Target, a B box-type domain-containing protein from Planctomycetia: MTPVCQNCSARYGELLRSERWRAYRCQTCDTESCELCVASEDQGNHIAFLRCPNCGGDSLDALDLRDRHSIFTSIEHLDSFDVGIALPWVTWSVYPRRTETLIHKALPKLSDYGPRFGLLNEDDAKVRSYLAKAFPDHFNCDVPQGSGVLIWIADGTPLQCAGGPNVTEYEILKTSRSLWSAAAN

Starting design, a 63-residue minibinder: GRKIIKVSKDEYFKLMYELRKEIVDILIIDEDDDGTLTFYLYLKKSTYLIIPTPDHAYISQIR

Predicted structure:
């Protein structure tokens, strides 16, 4: 079943706004609407707020539609990455979301390598243990970091951890090309 | 006006971690030329505007 916004009829895989997969369900009337339809903009210094476009209610549940499609890559699945990038992800940090946006811009420019991309659930203790074992200077097995760092993989092996809150698309491209060209030897 | 709370970066991360199960969504609404983000933090009954700089975060309750 392909989810659609019940206010504007746009399909969530076809929305052109920052490649987001968010919908909101109104707790009053159960209408599911996209983030464009629930948001309103104040012309003054007041900040936009969310309201249901059907009933005006302000009790909205955010739905990450990627959760409905099993967006997380398991640690075991990383073994299948000939080359790829993993992103430790938590819902409560802005930085993985920013980094994900940059990855989506970078991946088409790396298509000759055939890279895989996966989100790792950093709120999962098993994932944190894997990350802390591979990169103990960047991860803590007890506390998720939510920093937006990236992990480069070749032949199923994590090679490098880099990036973070200020990572750029250029840095992603440069690091990928350097690591994956060297791994081909 | 709206109250703006200034917290250290360490306290900001602690607050976000403590609130993690209450967070409905995060929406980035701006990034300036210096890379400073502005985003909405949506909780079940409230909404905050947050600007995390390198040393501090500025937090304002909207709803």

The site centers on the target's W92 and S93, in a loop, and the helical residues V94, Y95, R97 and R98 just beyond them. The binder's first helix covers W92 and Y95, while its strands meet V94, the arginines R22, R97 and R98, and a flanking patch around I47, L50 and A62. All structures and binding effects described here are computed, not measured.

## Step 1: positions 27 and 31

Against the target, L27->A + E31->K makes for a far worse predicted binder. In the starting design, L27 rests against the target's R22 and E31 forms a salt bridge with the target's R98. The variant cannot be placed on the target with confidence. Alanine offers less surface to R22, and lysine puts a positive charge where R98 had a negative partner. Either could be responsible, and the pair is discarded.

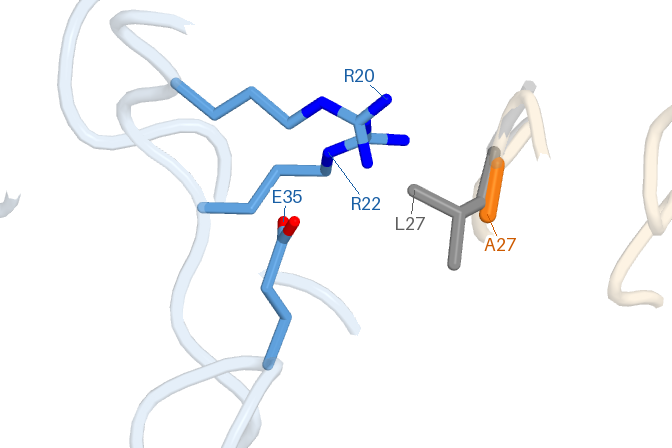
L27->A, with the variant laid onto the earlier pose near the target's R20, R22 and E35, showing the old side chain in gray, the new one in orange and target residues in blue. Throughout, dashed lines are the polar contacts of just the one model drawn; the discussion ignores those that don't recur across predictions.

## Step 2: position 39

What is modeled here is F39->Y, and it appears to enhance binding. On the binder's third strand, either ring lies against the target's V94, so the added hydroxyl leaves that nonpolar contact intact. Elsewhere, hydrogen bonds disappear between the binder's I26 backbone and the target's R22, and between the binder's Y40 and the backbone of the target's A48. The contacts do not account for the gain. This variant becomes the best design so far.

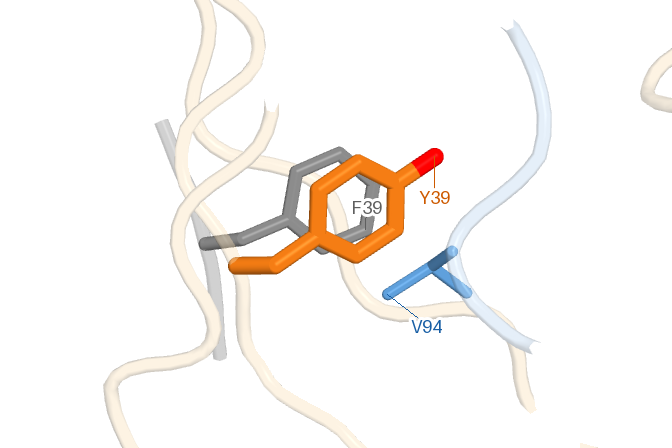
F39->Y beside the target's V94.

## Step 3: positions 20 and 42

The pair R20->Y + Y42->F probably binds far more loosely than the best design so far, by prediction. The binder's R20, in the first helix, lies against the target's W92, while its Y42 touches the target's R22 and hydrogen-bonds to it. No reliable pose emerges for the variant. Phenylalanine lacks the hydroxyl for such a bond, and tyrosine at 20 replaces a flexible cation with a rigid ring, but this step cannot separate the two effects. Neither substitution is kept.

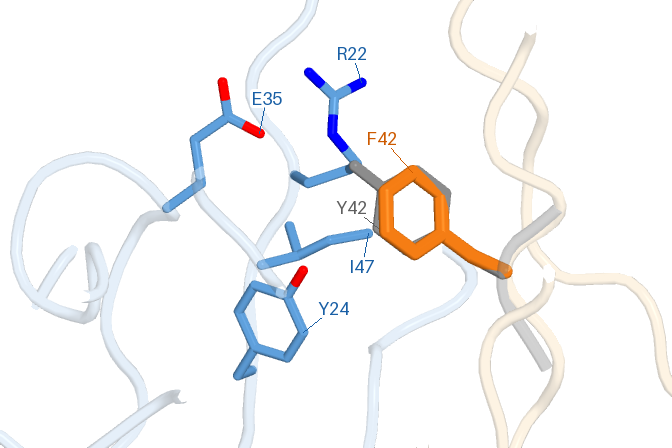
Y42->F, with the variant laid onto the earlier pose near the target's R22, Y24, E35 and I47.

## Step 4: position 63

In silico, the affinity of the R63->E variant declines relative to the best design so far. The binder's C-terminal arginine leans on the target's L50, whereas glutamate finds no lasting partner. The binder also changes position, and its Y40 loses touch with the target's I47. A shorter, negative side chain plausibly suits this edge of the site less well, since the target carries D58 and D61 there. R63 stays.

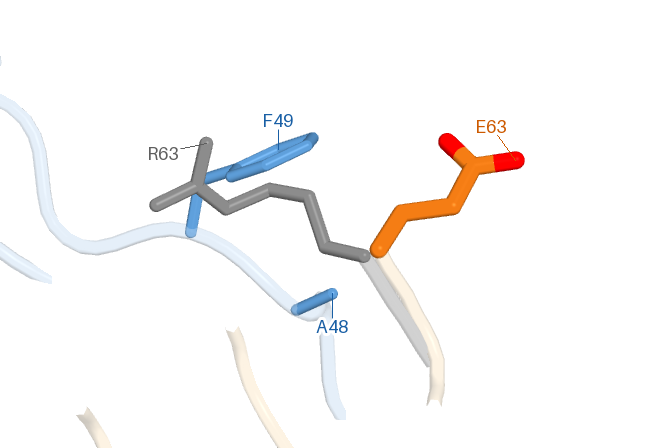
R63->E, with the old binder laid onto the new pose near the target's A48 and F49.

## Step 5: position 20

With the best design so far as the baseline, R20->I sharply lowers predicted affinity. The binder's arginine lies against the target's W92, and with isoleucine the model no longer settles on a bound arrangement. A tryptophan might seem to invite a hydrophobic neighbor, but its ring also interacts well with arginine's long chain and flat, charged tip. Isoleucine has neither, which may explain the loss. It is dropped.

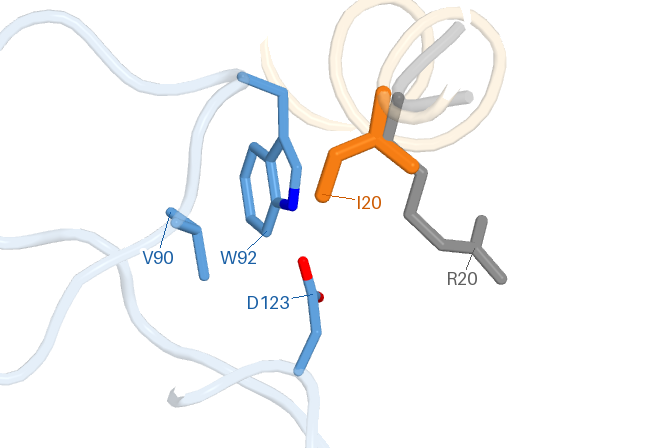
R20->I, with the variant laid onto the earlier pose near the target's V90, W92 and D123.

## Step 6: position 26

I26->K makes for a much poorer binder in the calculation. On the binder's second strand, I26 nestles among the target's W92, S93, V94 and R97, and its backbone hydrogen-bonds to R97. The lysine variant has no dependable placement. The likely cost is that of pushing a charge into an enclosed, largely nonpolar spot, while giving up a branched residue that favors strands. I26 is retained.

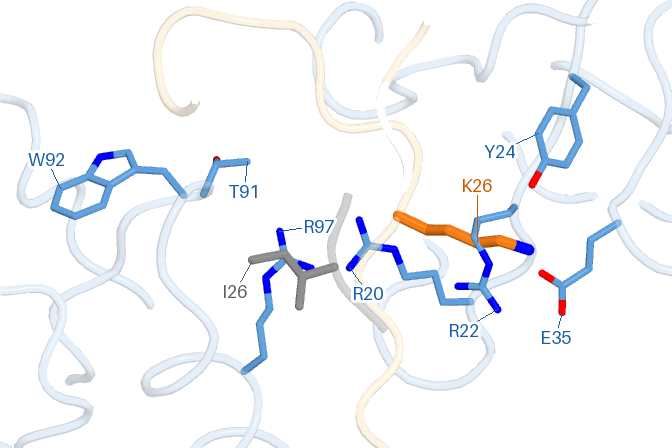
I26->K, with the variant laid onto the earlier pose among target residues including R22, T91, W92 and R97.

## Step 7: position 23

The substitution modeled here is I23->R, and it appears to impair binding severely. I23 sits in the loop after the binder's first helix and touches the target's W92. With arginine there, the computed docking becomes uncertain. Although arginine serves beside the same tryptophan at position 20, this loop seems to need something compact and nonpolar. The variant is set aside.

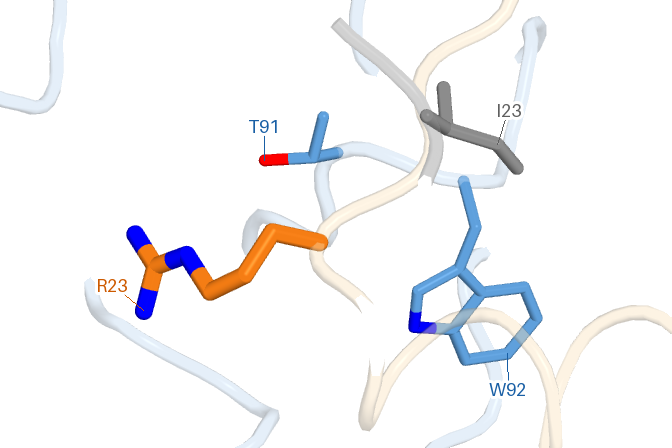
I23->R, with the variant laid onto the earlier pose near the target's T91 and W92.

## Step 8: position 43

L43->S is predicted to bind more loosely than the best design so far. The leucine, on the binder's third strand, only grazes the target's A62, and serine makes no persistent contact. The binder resettles, bringing its Y17 against the target's V143. So small a lost contact hardly explains the result, and leucine may matter more for supporting the binder's own fold. L43 stays.

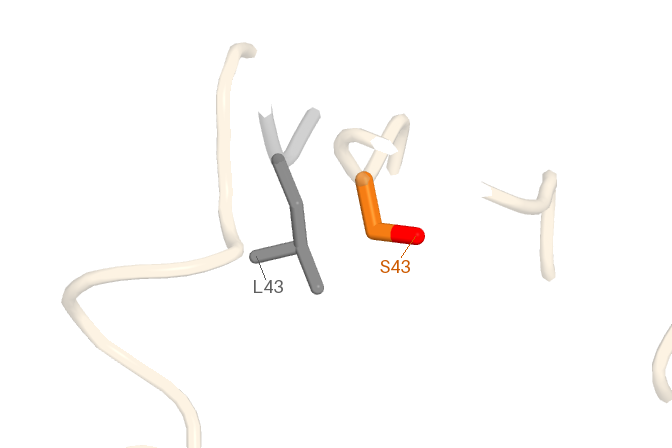
L43->S, with no target residue near enough to be drawn.

## Step 9: position 20

In silico, the affinity of the R20->Q variant falls far below that of the best design so far. The binder's arginine again gives up its place against the target's W92, and no convincing complex results. Glutamine is polar and flexible, but shorter and uncharged. Taken with isoleucine, and with tyrosine in the paired substitution, it suggests that the position needs arginine's combination of reach and positive charge. R20 is kept.

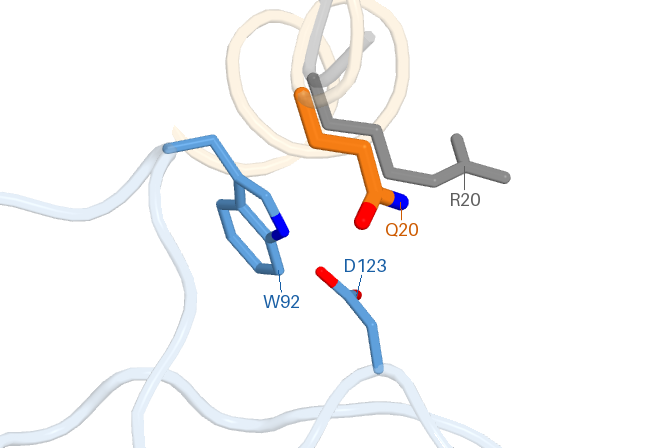
R20->Q, with the variant laid onto the earlier pose near the target's W92 and D123.

## Step 10: position 47

Compared with the best design so far, T47->I lowers the computed affinity. The threonine, on the binder's fourth strand, touches the target's I47, which happens to share its number. Isoleucine might look like a natural partner for that residue, yet it holds no consistent contact and the binder moves. Its extra bulk or missing hydroxyl may be at fault, though the contacts do not say which. The substitution is not carried forward.

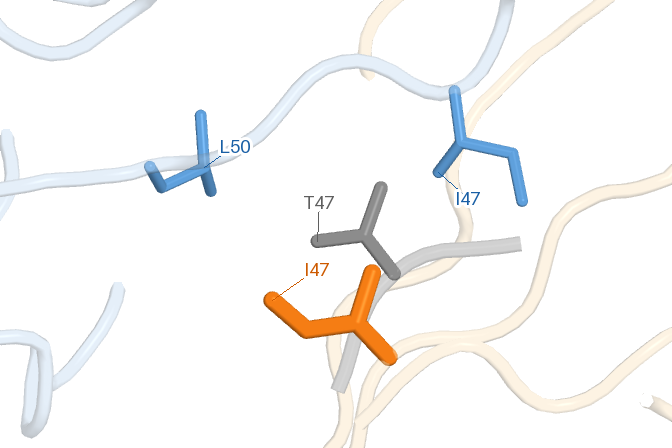
The binder's T47->I near the target's I47 and L50.

## Step 11: position 26

Against the target, I26->D makes for a far weaker predicted binder. Isoleucine's contacts with the target's W92, S93, V94 and R97 give way to a complex that cannot be modeled reliably. Aspartate could in principle pair with R97, yet it fares poorly, as lysine does. With both signs of charge disfavored, the position appears to call for nonpolar bulk. I26 remains.

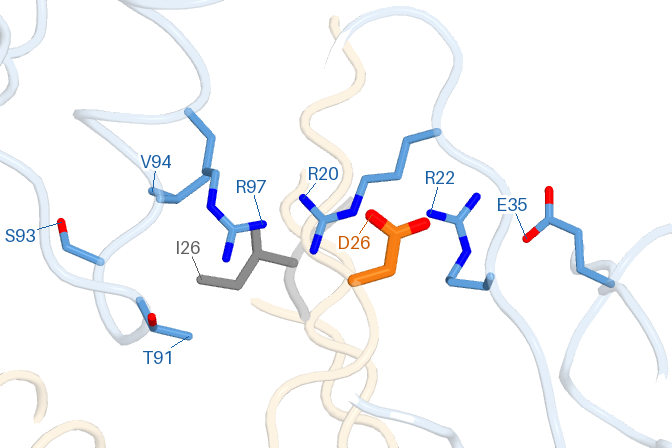
I26->D, with the variant laid onto the earlier pose among target residues including R22, S93, V94 and R97.

## Step 12: positions 2 and 37

Modeling R2->F + L37->F suggests that the pair impairs binding. Binder position 2 stays out of regular contact with the target in both forms. At 37, on the third strand, phenylalanine meets the same target residues as leucine: V94, Y95 and R98. The binder shifts, and its Y12 and Y17 pick up the target's Y95 and V143, respectively. The larger ring may force that movement, but an effect of F2 on the fold cannot be excluded. Both substitutions are dropped, despite the added contacts.

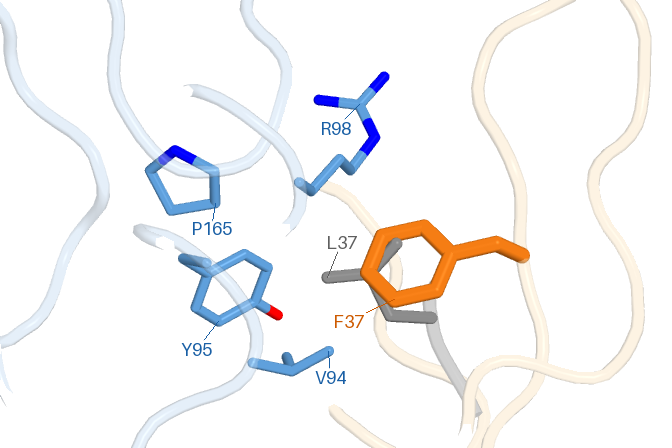
L37->F near the target's V94, Y95, R98 and P165.

## Step 13: positions 46 and 52

S46->A + P52->L is expected to bind more tightly than the best design so far. Both positions lie on the binder's fourth strand. Neither serine nor alanine at 46 engages the target consistently, but at 52 a glancing contact between proline and the target's Y95 becomes a full one with leucine. Meanwhile, the binder's I26 and Y40 lose contact with the target's W92 and I47, respectively. Better coverage of the Y95 ring is a plausible source of the gain, although neither substitution is tested alone. Both join Y39 in the best design so far.

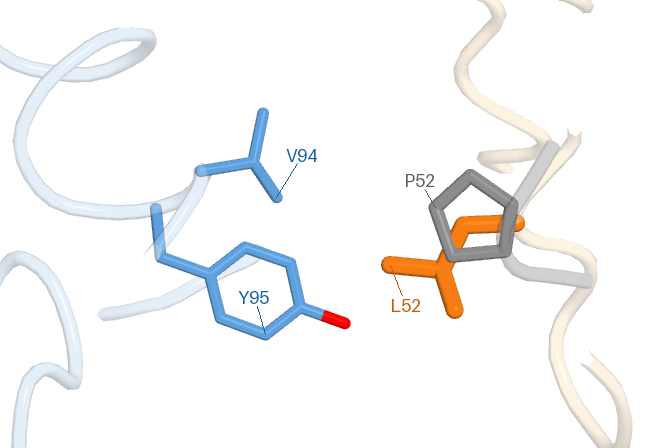
P52->L, with the old binder laid onto the new pose near the target's V94 and Y95.

## Step 14: position 23

In silico, the affinity of the I23->V variant improves on the best design so far. In this background, the binder's I23 touches the target's T91 and W92, and its backbone hydrogen-bonds to the target's R66. Valine keeps the T91 and W92 contacts without that bond, while the binder's R63 gains a hydrogen bond to the backbone of the target's L60. Together with the result for arginine, this suggests a tight space where a small, branched, nonpolar residue sits most comfortably. V23 is carried forward.

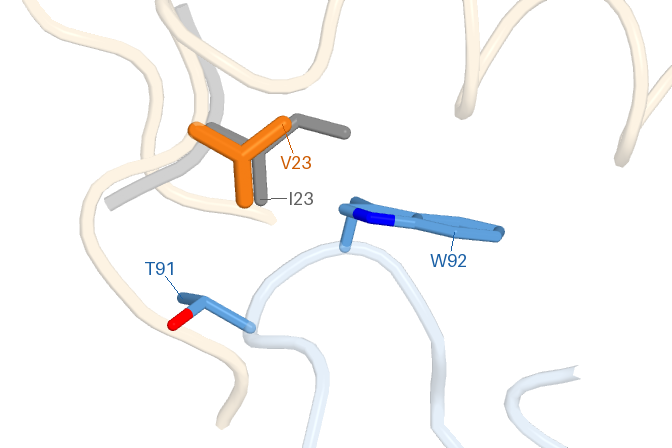
I23->V beside the target's T91 and W92.

## Step 15: position 63

With the best design so far as the baseline, R63->Y greatly lowers predicted affinity. The binder's R63 now forms a salt bridge with the target's D61 as well as the hydrogen bond to the L60 backbone. Tyrosine makes neither and merely brushes the target's F49 and D58. Farther off, the binder's F13 and V24 lose the target's S93 and D64, respectively. As with glutamate, removing a long cation from an acidic edge seems to be the problem. R63 is retained.

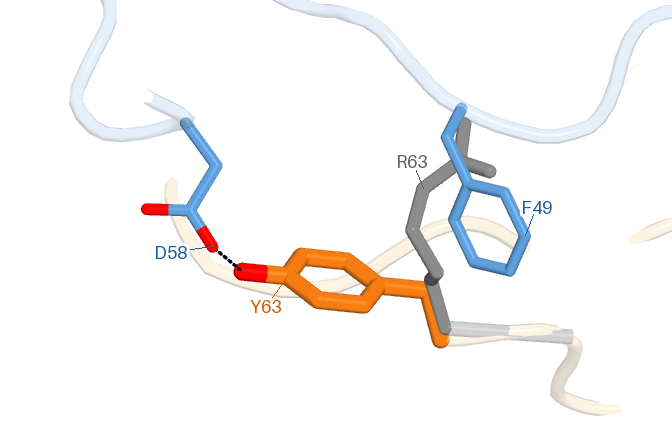
R63->Y, with the old binder laid onto the new pose near the target's F49 and D58.

## Step 16: position 25

D25->K makes for a much worse binder in the model. On the binder's second strand, D25 lies against the target's R22 and forms a salt bridge with it, whereas lysine only skims the target's E19. The binder is displaced, so that its V23 leaves the target's T91 and its V24 leaves the target's A62 and D64. Turning an attraction to R22 into a repulsion probably unseats this whole stretch. D25 stays.

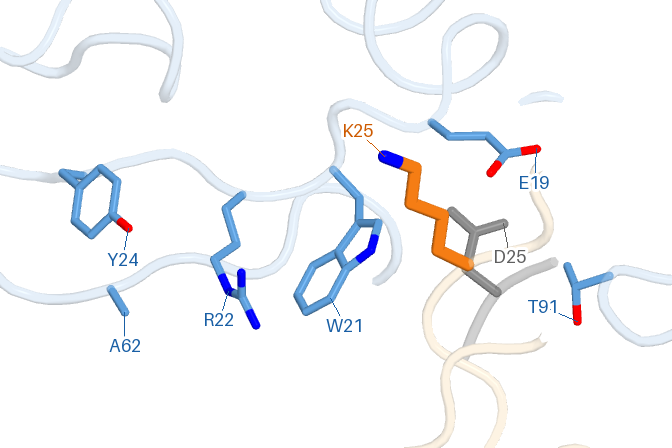
D25->K among target residues including E19, R22, A62 and T91.

## The resulting design

The best design overall comes from step 14 and carries I23->V + F39->Y + S46->A + P52->L: GRKIIKVSKDEYFKLMYELRKEVVDILIIDEDDDGTLTYYLYLKKATYLIILTPDHAYISQIR

It is predicted to bind far better than the starting design, and its interface is modeled with confidence.

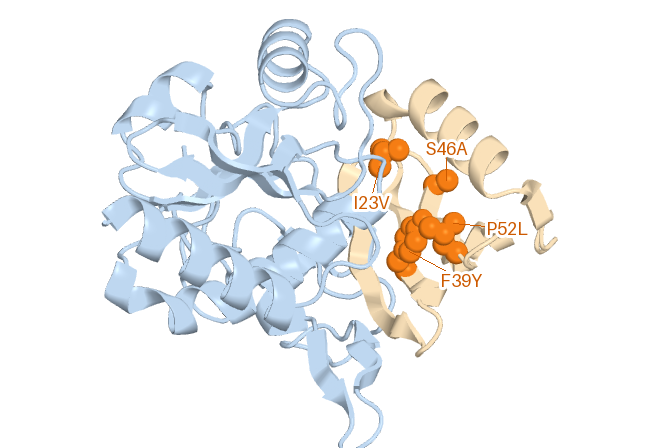
The whole final complex, with the target in pale blue, the binder in pale orange and the side chains that differ from the start as orange spheres.

## What the target asks of a binder

The predictions favor close coverage of the target's stretch from T91 to R98. Around W92, the binder uses M16 and Y17, with arginine preferred at 20, a small branched residue at 23 and nonpolar bulk at 26. The target's V94 is met by I26, I28, L37 and Y39, and its Y95 by F13, L37, L52 and a hydrogen bond from K9. Tyrosine is favored over phenylalanine at 39, while the support for leucine at 52 comes only in combination with alanine at 46.

Around this core, the models favor complementary charges: the binder's D25 for the target's R22, R63 for the target's D61 and, on less direct evidence, E31 for the target's R98. They argue against reversing those charges, placing a charge at 26, putting arginine at 23, or trading either R20 or R63 for a neutral residue. Even at the margins, they prefer leucine to serine at binder position 43 and threonine to isoleucine at 47, so a light contact is no assurance that a position is free to change.